Student: An arginine lies near a tryptophan and a tyrosine on the strands of our target, protein ApaG from Shewanella pealeana. How does a nanobody meet that surface?

Target sequence: MNQLAASVSVDVQTAYIETQSSPDEDKYLFSYTITISNLSNEAITLKSRHWCITDADGRKSEVHGTGVVGETPTIKPNSSYEYTSGTVLETPLGVMEGSYTMVDSDGNEFEAPISAFRLSIPGLLH

Starting nanobody: EVQLVESGGRLVRTGGSLRLSCAASGFIFGVIAFGWFRQAPGKEREVVAAITNLDGRTTHASFVKGRFTISRDNAKNTVYLQMNSLKPEDTAVYYCAADDHDFGLGDTDPPYWGQGTQVTVSS

The two are predicted to dock like this:
């Protein structure tokens, strides 16, 4: 197992996008801005992503895809890469989790896990 | 649901230019990305370009090498594909597609598709 995974930090900020949502039709759009920080001494390249998205009814969706937002960025040592993407839930609350497949400077693949985070409309966290 | 209608496909000569349009209607809230795909006879459908609805970032397939540009007019809910320096191998049916889940270039199964518009590039 590649030890570089411990040197990759993934921070997520979420937002509910009210103007592009329609609660009367059970459509809730959330954005997530992800900051991937490379705390290691070598460049790493994001190759692919995997998401598991679970709504409040327990329904699961999976996403597998090359890169993020159409890019396969290389993140220099002690640098970060930031992007924003989104998803539509049919419930006002859900959870996302997953991983990135990364490539190190020697061409070896490793997984960087993404800890579960909530997607929620404002006011539900009581 | 989202409805997508492409237009603008026609016969053009090698080296020519063409702009495709994709009018989006219906429930367009929640769409996070639009894409253009193409399918030549006997070939698999392939992604050409994508634009995110969240921050407007665009991506383009390497085989178009800066010849094609995706753009969006938010006021008209219309997505465009400007195609320049056309070659015979660009001959295909071009499809507009939309996605409401974590979109990325290279995904081949977005949930919403148009009917396609034929582009033919003559020698």

Tutor: Every structure and outcome here is computed rather than measured, so read each effect on binding as a prediction. Numbering runs sequentially along each chain, without an antibody scheme. The binder's CDR3 loop reaches that arginine, Arg49, while CDR1 lies near target Gln20 and Lys27, and CDR2 near target Ser85. The starting design is our first incumbent, the design to beat.

Student: What does Gly30→Leu/Phe103→His do? Gly30 makes a backbone hydrogen bond with target Gln20, and Phe103 grazes target Arg49, Val69 and Ser85.

Tutor: It underperforms badly in silico, with no reliable pose. Leucine may not suit the glycine's backbone shape, but either mutation could be responsible.

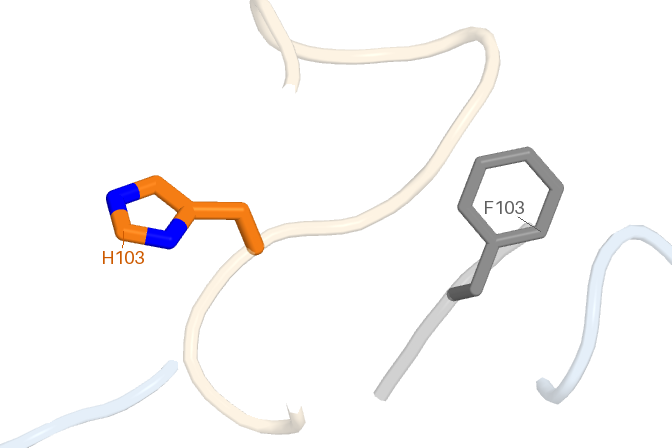
Phe103→His, with the old binder overlaid on the new pose and no target residue near enough to draw; close-ups show old side chains gray, new ones orange and target residues blue. In every panel, a dashed line is a polar contact in that particular model; the text counts only contacts that most of the models share.

Student: And Ile32→Leu in CDR1, where isoleucine rests on target Gly86?

Tutor: It is predicted to bind worse, and its placement is uncertain. The two side chains are isomers, so isoleucine's branching probably fits this spot better.

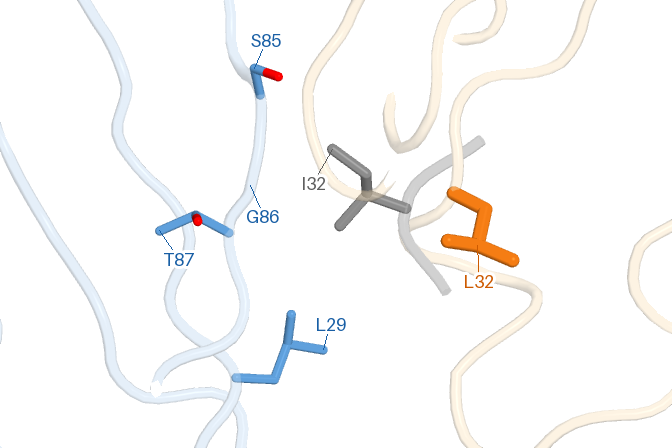
Ile32→Leu beside target Leu29, Gly86 and Thr87.

Student: Asp102 in CDR3 forms a salt bridge with target Arg49, hydrogen-bonds to Tyr32, Trp51 and Ser85, and pairs backbones with Gly86. What about Asp102→Phe?

Tutor: Expect a far weaker binder. No convincing pose emerges, likely because a bulky, nonpolar ring can neither balance the arginine's charge nor replace the carboxylate's hydrogen bonds.

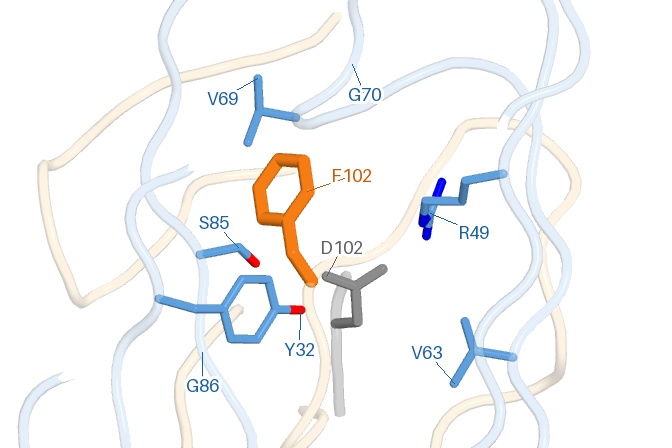
Asp102→Phe with target Tyr32, Arg49 and Ser85.

Student: Consider Gly30→Ser/Asp100→Arg/Pro110→Tyr. Gly30 bonds to target Gln20; in CDR3, Asp100 skims target Thr87 and Val88, and Pro110 has no lasting contact.

Tutor: This design greatly outperforms the start in silico and becomes the incumbent. Arg100 pairs backbones with target Val88 and forms a salt bridge with Glu90, Ser30 leans on target Lys27, and Tyr110 finds no steady partner. Trading a negative charge for a positive one near a glutamate plausibly helps, though no mutation is isolated.

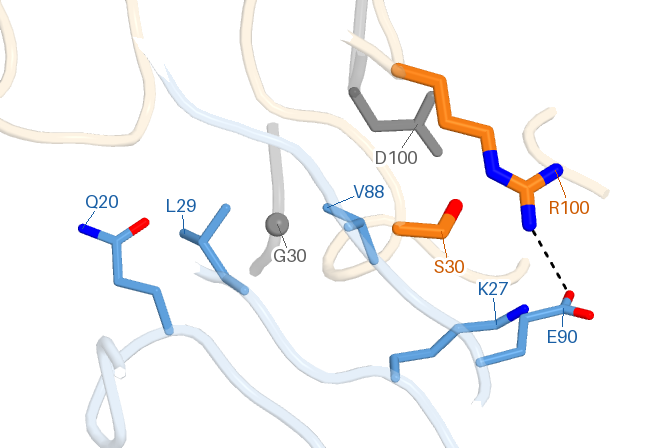
Asp100→Arg and Gly30→Ser with target Gln20, Lys27, Val88 and Glu90.

Student: How about Val31→Ile/Ala33→Leu/Leu54→Ile? In CDR1, Val31 brushes target Val88 and Ala33 has no stable contact; CDR2's Leu54 lies against target Leu29, Ser85 and Gly86.

Tutor: The set is predicted to destabilize the complex considerably. Ile54 keeps target Leu29 and Gly86 but loses Ser85, and neither Ile31 nor Leu33 engages. Their added bulk may shift CDR1, since Ser30 leaves target Lys27.

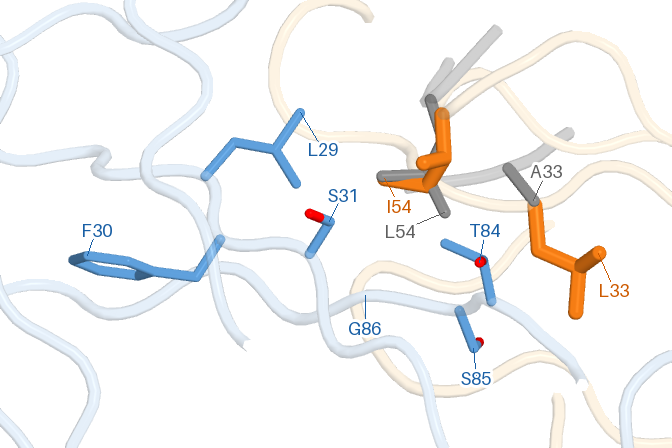
Leu54→Ile and Ala33→Leu with target Leu29, Ser85 and Gly86.

Student: What of Asn53→Gln/His101→Leu? In CDR2, Asn53 has a backbone hydrogen bond to target Gln20. In CDR3, His101 sits against target Ile53 and hydrogen-bonds to Ser61 and Thr87.

Tutor: Predicted binding is much worse, without a dependable pose. Leucine's side chain cannot hydrogen-bond, which may matter, although the longer Gln53 could contribute.

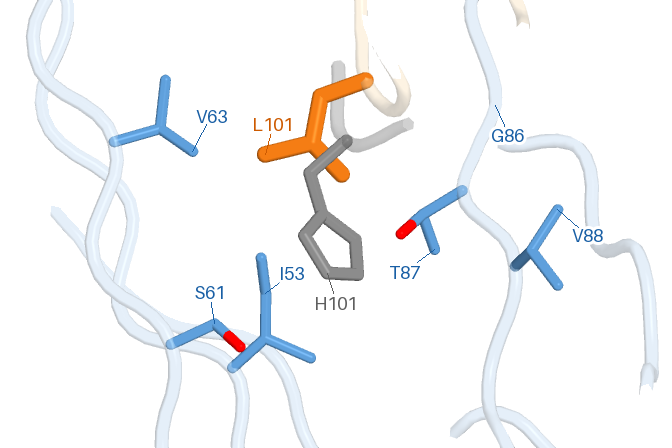
His101→Leu among target Ile53, Ser61 and Thr87.

Student: CDR1's Phe29 touches target Gln20 and Ser22. What follows from Phe29→Ser?

Tutor: It is predicted to bind better, and the incumbent takes it on. Ser29 hydrogen-bonds to target Glu25 and contacts Lys27. A small hydroxyl side chain seems to suit this polar target loop better than a phenyl ring.

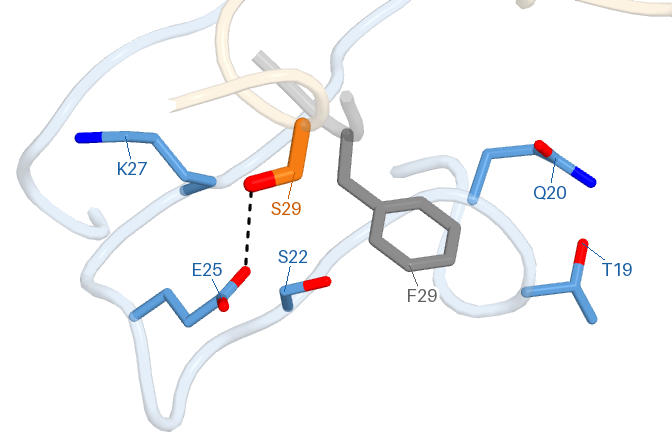
Phe29→Ser near target Gln20, Ser22, Glu25 and Lys27.

Student: And Asp109→His, where the CDR3 aspartate has a salt bridge to target Arg49?

Tutor: That slightly underperforms in silico, so Asp109 stays. His109 holds no steady contact. The small cost suggests that this bridge is a secondary one.

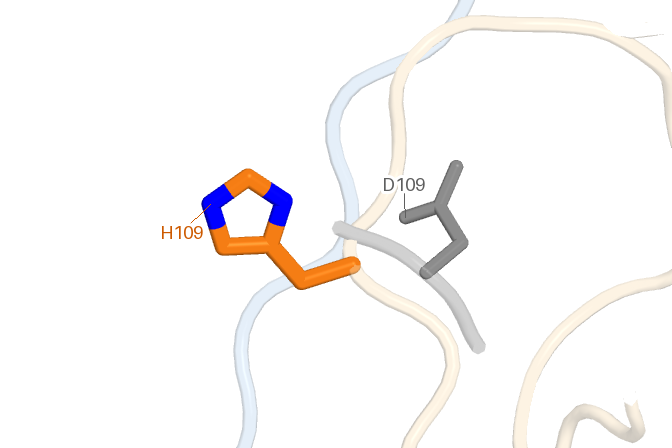
Asp109→His, with the old binder overlaid on the new pose and no target residue within drawing range.

Student: Take Ser29→Phe/Thr52→Asn/His101→Gln. Ser29 meets target Glu25 and Lys27, CDR2's Thr52 has no regular partner, and His101 meets target Ile53, Ser61 and Thr87.

Tutor: This is expected to be a weaker binder. Phe29 touches target Ser22 instead, Asn52 stays unengaged, and Gln101 loses the bond to target Thr87. Binder Arg100 also loses its salt bridge. Any of these lost polar contacts might account for the decline.

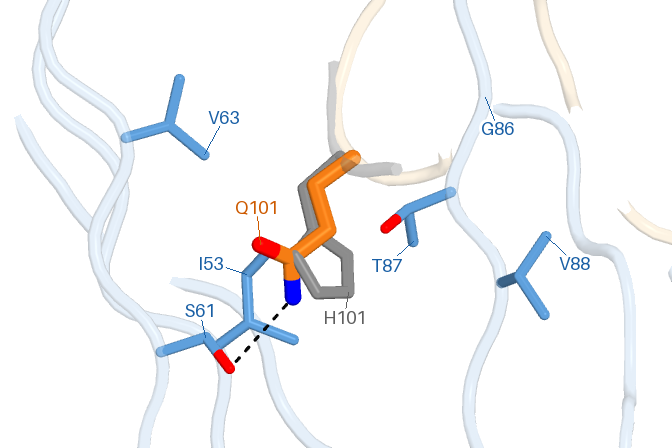
His101→Gln with target Ile53, Ser61 and Thr87.

Student: What about Arg100→His/Asp102→Ile/Phe103→Lys? Arg100 holds target Val88 and Glu90, Asp102 has its network around target Arg49, and Phe103 now touches target Val69, with a backbone bond to Ser85.

Tutor: It underperforms severely in silico and has no trustworthy pose. Removing two salt bridges while adding a positive charge near target Arg49 is a likely cause.

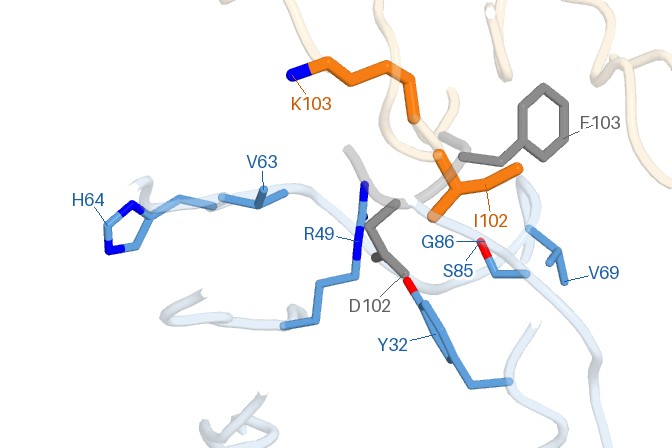
Asp102→Ile and Phe103→Lys with target Tyr32, Arg49 and Val69.

Student: And Ile28→Thr/His101→Gln/Tyr110→Ile? Of these, only His101 steadily contacts the target, at Ile53, Ser61 and Thr87.

Tutor: The design is predicted to bind far worse. Thr28 and Ile110 remain unengaged. Gln101 loses target Ser61, yet bonds to Tyr32, Thr87 and the Gly86 backbone and touches Ile53 and Val63. The contacts do not explain so large a drop.

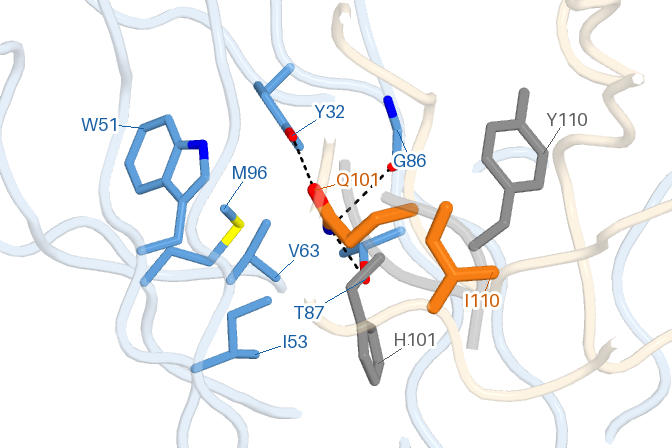
His101→Gln and Tyr110→Ile with target Tyr32, Ile53, Gly86 and Thr87.

Student: How does Arg100→Asp/His101→Gly/Asp109→Glu fare? The old residues reach target Glu90, Ile53 and Arg49, respectively.

Tutor: It is predicted to destabilize the complex greatly. Asp100 has no steady contact and Gly101 offers only a backbone bond to target Thr87, though Glu109 keeps the bridge to target Arg49. Binder Asp102 loses its bonds to target Trp51 and Gly86, suggesting that its neighbors help position it.

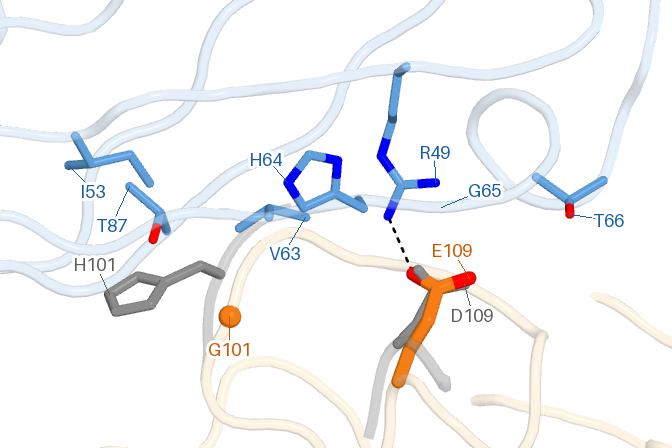
His101→Gly and Asp109→Glu with target Arg49, Ile53, Gly65 and Thr87.

Student: What happens with His101→Gln/Gly104→Ser? His101 has the same partners as before, and CDR3's Gly104 just reaches target Arg49.

Tutor: A much weaker binder is expected. Gln101 bonds to target Ser61 and touches Val63 but gives up Ile53 and Thr87, while Ser104 stays marginal. Glutamine may be a poor substitute for the ring, or the loop may need glycine's flexibility.

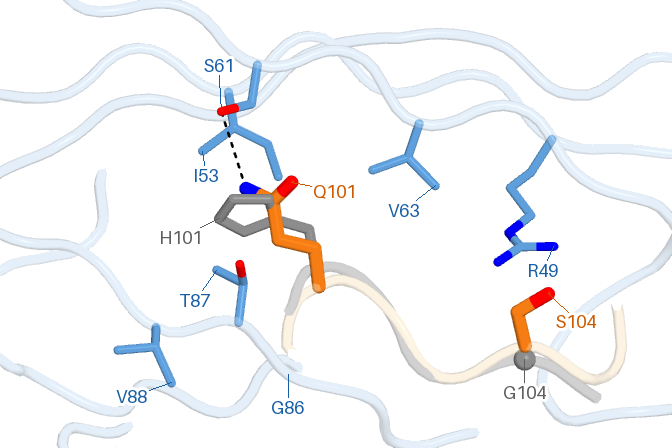
His101→Gln and Gly104→Ser with target Arg49, Ser61 and Val63.

Student: In CDR2, Asn53 now only grazes target Gln20 and Leu29, while Leu54 covers target Leu29, Ser85 and Gly86. What does Asn53→Thr/Leu54→Ile do?

Tutor: The pair is predicted to stabilize the complex and joins the incumbent. Thr53 grazes the same residues, Ile54 keeps target Ser85 and Gly86, and binder Phe27 gains target Glu25. These small shifts offer no clear explanation. Ile54 also appears in an earlier design that underperforms, so its companions seem to matter.

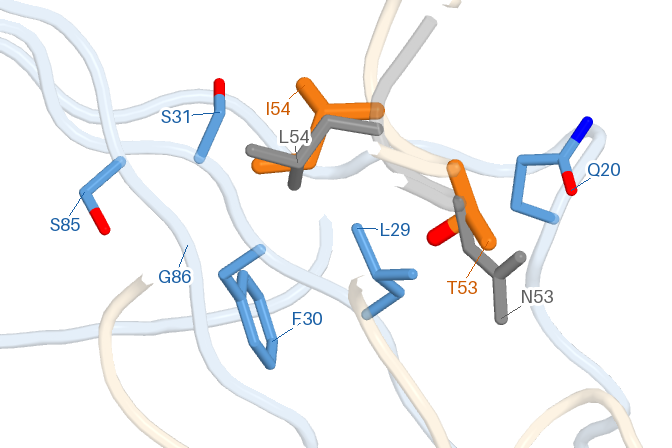
Leu54→Ile and Asn53→Thr with target Gln20, Leu29, Ser85 and Gly86.

Student: And His101→Tyr/Phe103→Tyr/Asp109→Ser? His101 meets target Ile53, Ser61 and Thr87, Phe103 meets target Val69 and Ser85, and Asp109 bridges to target Arg49.

Tutor: In silico it underperforms by a wide margin, and the pose is unresolved. Larger side chains may crowd the site just as a salt bridge is removed.

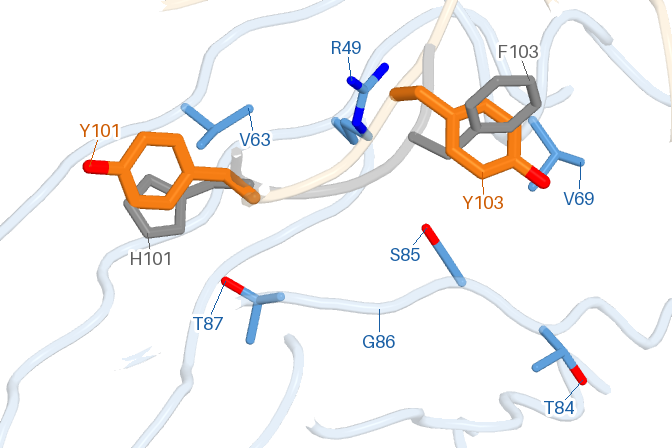
His101→Tyr and Phe103→Tyr with target Arg49, Val69 and Thr87.

Student: What about His101→Ser alone? The ring rests on target Ile53 and Ser61 and hydrogen-bonds to Thr87.

Tutor: It is predicted to bind much worse. Ser101 retains the bond to target Thr87 but loses the packing, and CDR1 comes away from target Lys27. A hydrogen bond alone appears insufficient; histidine probably also supplies a well-fitting shape.

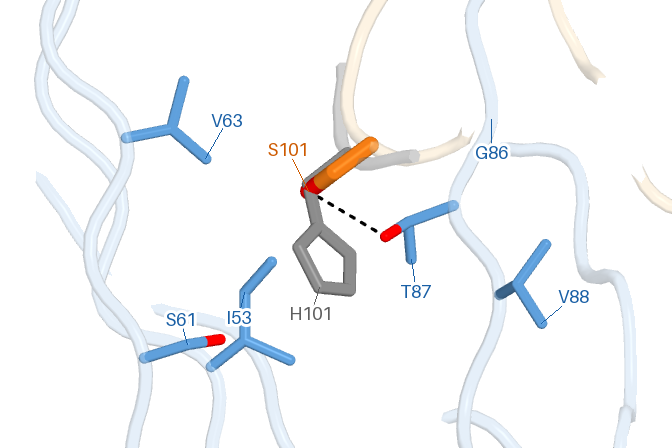
His101→Ser beside target Ile53, Ser61 and Thr87.

Student: Consider Phe27→Lys/Val31→Ser/Asp102→Trp. CDR1's Phe27 lies on target Glu25 and Lys27, Val31 brushes target Leu29 and Val88, and Asp102 has its polar network.

Tutor: This is expected to be a far weaker binder, and no clear pose emerges. Tryptophan probably shares phenylalanine's mismatch at position 102, though the CDR1 mutations may add to it.

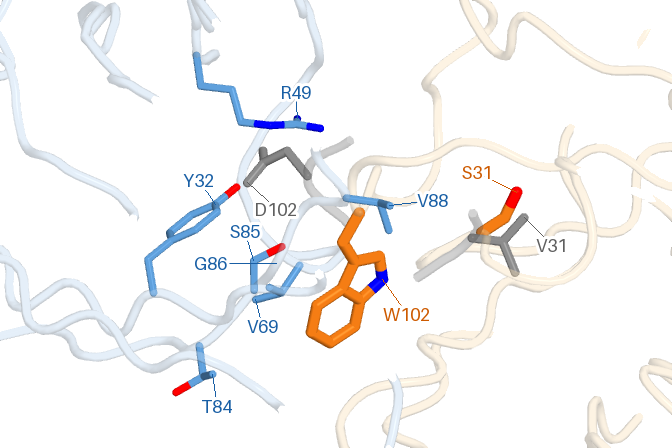
Asp102→Trp and Val31→Ser with target Tyr32, Arg49 and Val88.

Student: And Ser30→Trp/Asp102→Val, with Ser30 starting against target Lys27 and Asp102 against target Arg49?

Tutor: It underperforms heavily in silico, leaving the placement in doubt. Valine is close to aspartate in size, which hints that the lost carboxylate matters, but the bulky Trp30 clouds the comparison.

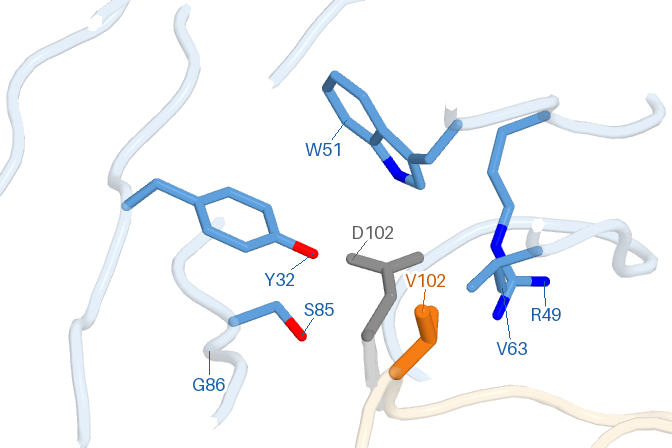
Asp102→Val among target Tyr32, Arg49, Trp51 and Ser85.

Student: What of Val31→Met/Ile32→His/Phe103→Trp? Val31 skims target Leu29 and Val88, Ile32 rests on target Leu29, Gly86 and Thr87, and Phe103 meets target Val69 and Ser85.

Tutor: Binding is predicted to be worse. Met31 stays peripheral, Trp103 keeps the same partners, and His32 gains a bond to the backbone of target Gly86 but loses Thr87. Binder Phe27 and Ser29 both leave target Lys27, so disturbed CDR1 packing may outweigh the new bond.

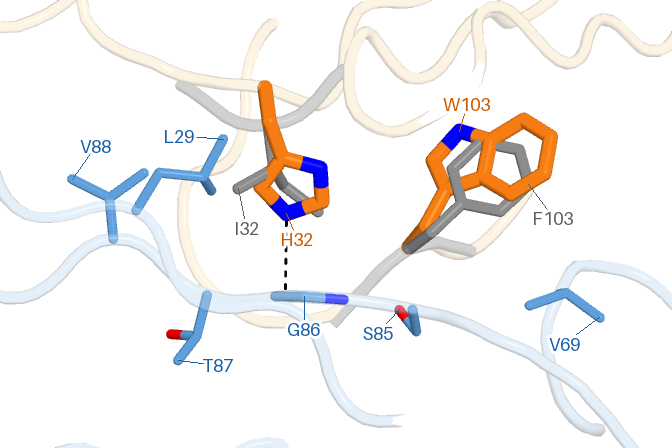
Ile32→His and Phe103→Trp with target Leu29, Val69, Gly86 and Thr87.

Student: Which design comes out best overall?

Tutor: The one carrying Phe29→Ser/Gly30→Ser/Asn53→Thr/Leu54→Ile/Asp100→Arg/Pro110→Tyr. It is predicted to bind far better than the start, and its interface is modelled with confidence.

Final sequence: EVQLVESGGRLVRTGGSLRLSCAASGFISSVIAFGWFRQAPGKEREVVAAITTIDGRTTHASFVKGRFTISRDNAKNTVYLQMNSLKPEDTAVYYCAADRHDFGLGDTDYPYWGQGTQVTVSS

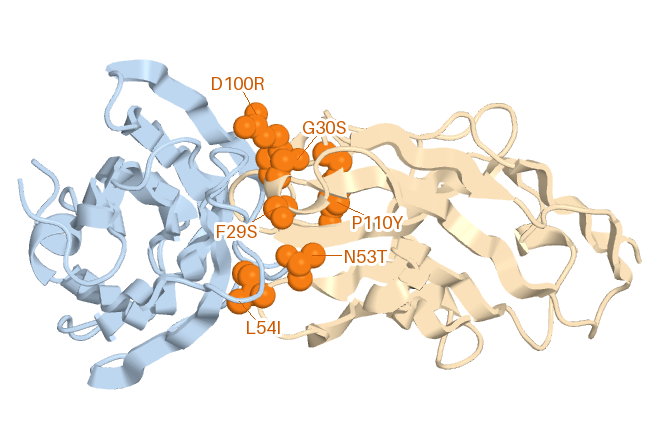
The final complex, with the target pale blue, the binder pale orange and side chains that differ from the start as orange spheres.

Student: So what does this target want from a binder?

Tutor: The predictions favor an interface centered on CDR3, with the clearest evidence at two positions. Asp102 supplies a carboxylate for target Arg49, Tyr32, Trp51 and Ser85, and His101 supplies a compact polar ring between target Ile53, Ser61 and Thr87. Around them, the favored design has Arg100 facing target Glu90, Phe103 on target Val69, and Asp109 modestly reinforcing the hold on target Arg49. Positions 100 and 103 never change alone, so their contributions are less certain, and Arg100 also sits near the like charge of target Lys27.

In CDR1, the predictions prefer a small polar Ser29 against the target's charged loop and a branched, nonpolar Ile32 over target Gly86. The binder's Ser30, Thr53, Ile54 and Tyr110 have support only in combinations. Avoid hydrophobic replacements for Asp102, shrinking His101, and probably an acid at position 100, and do not assume that a similar side chain, such as leucine for Ile32, will fit equally well.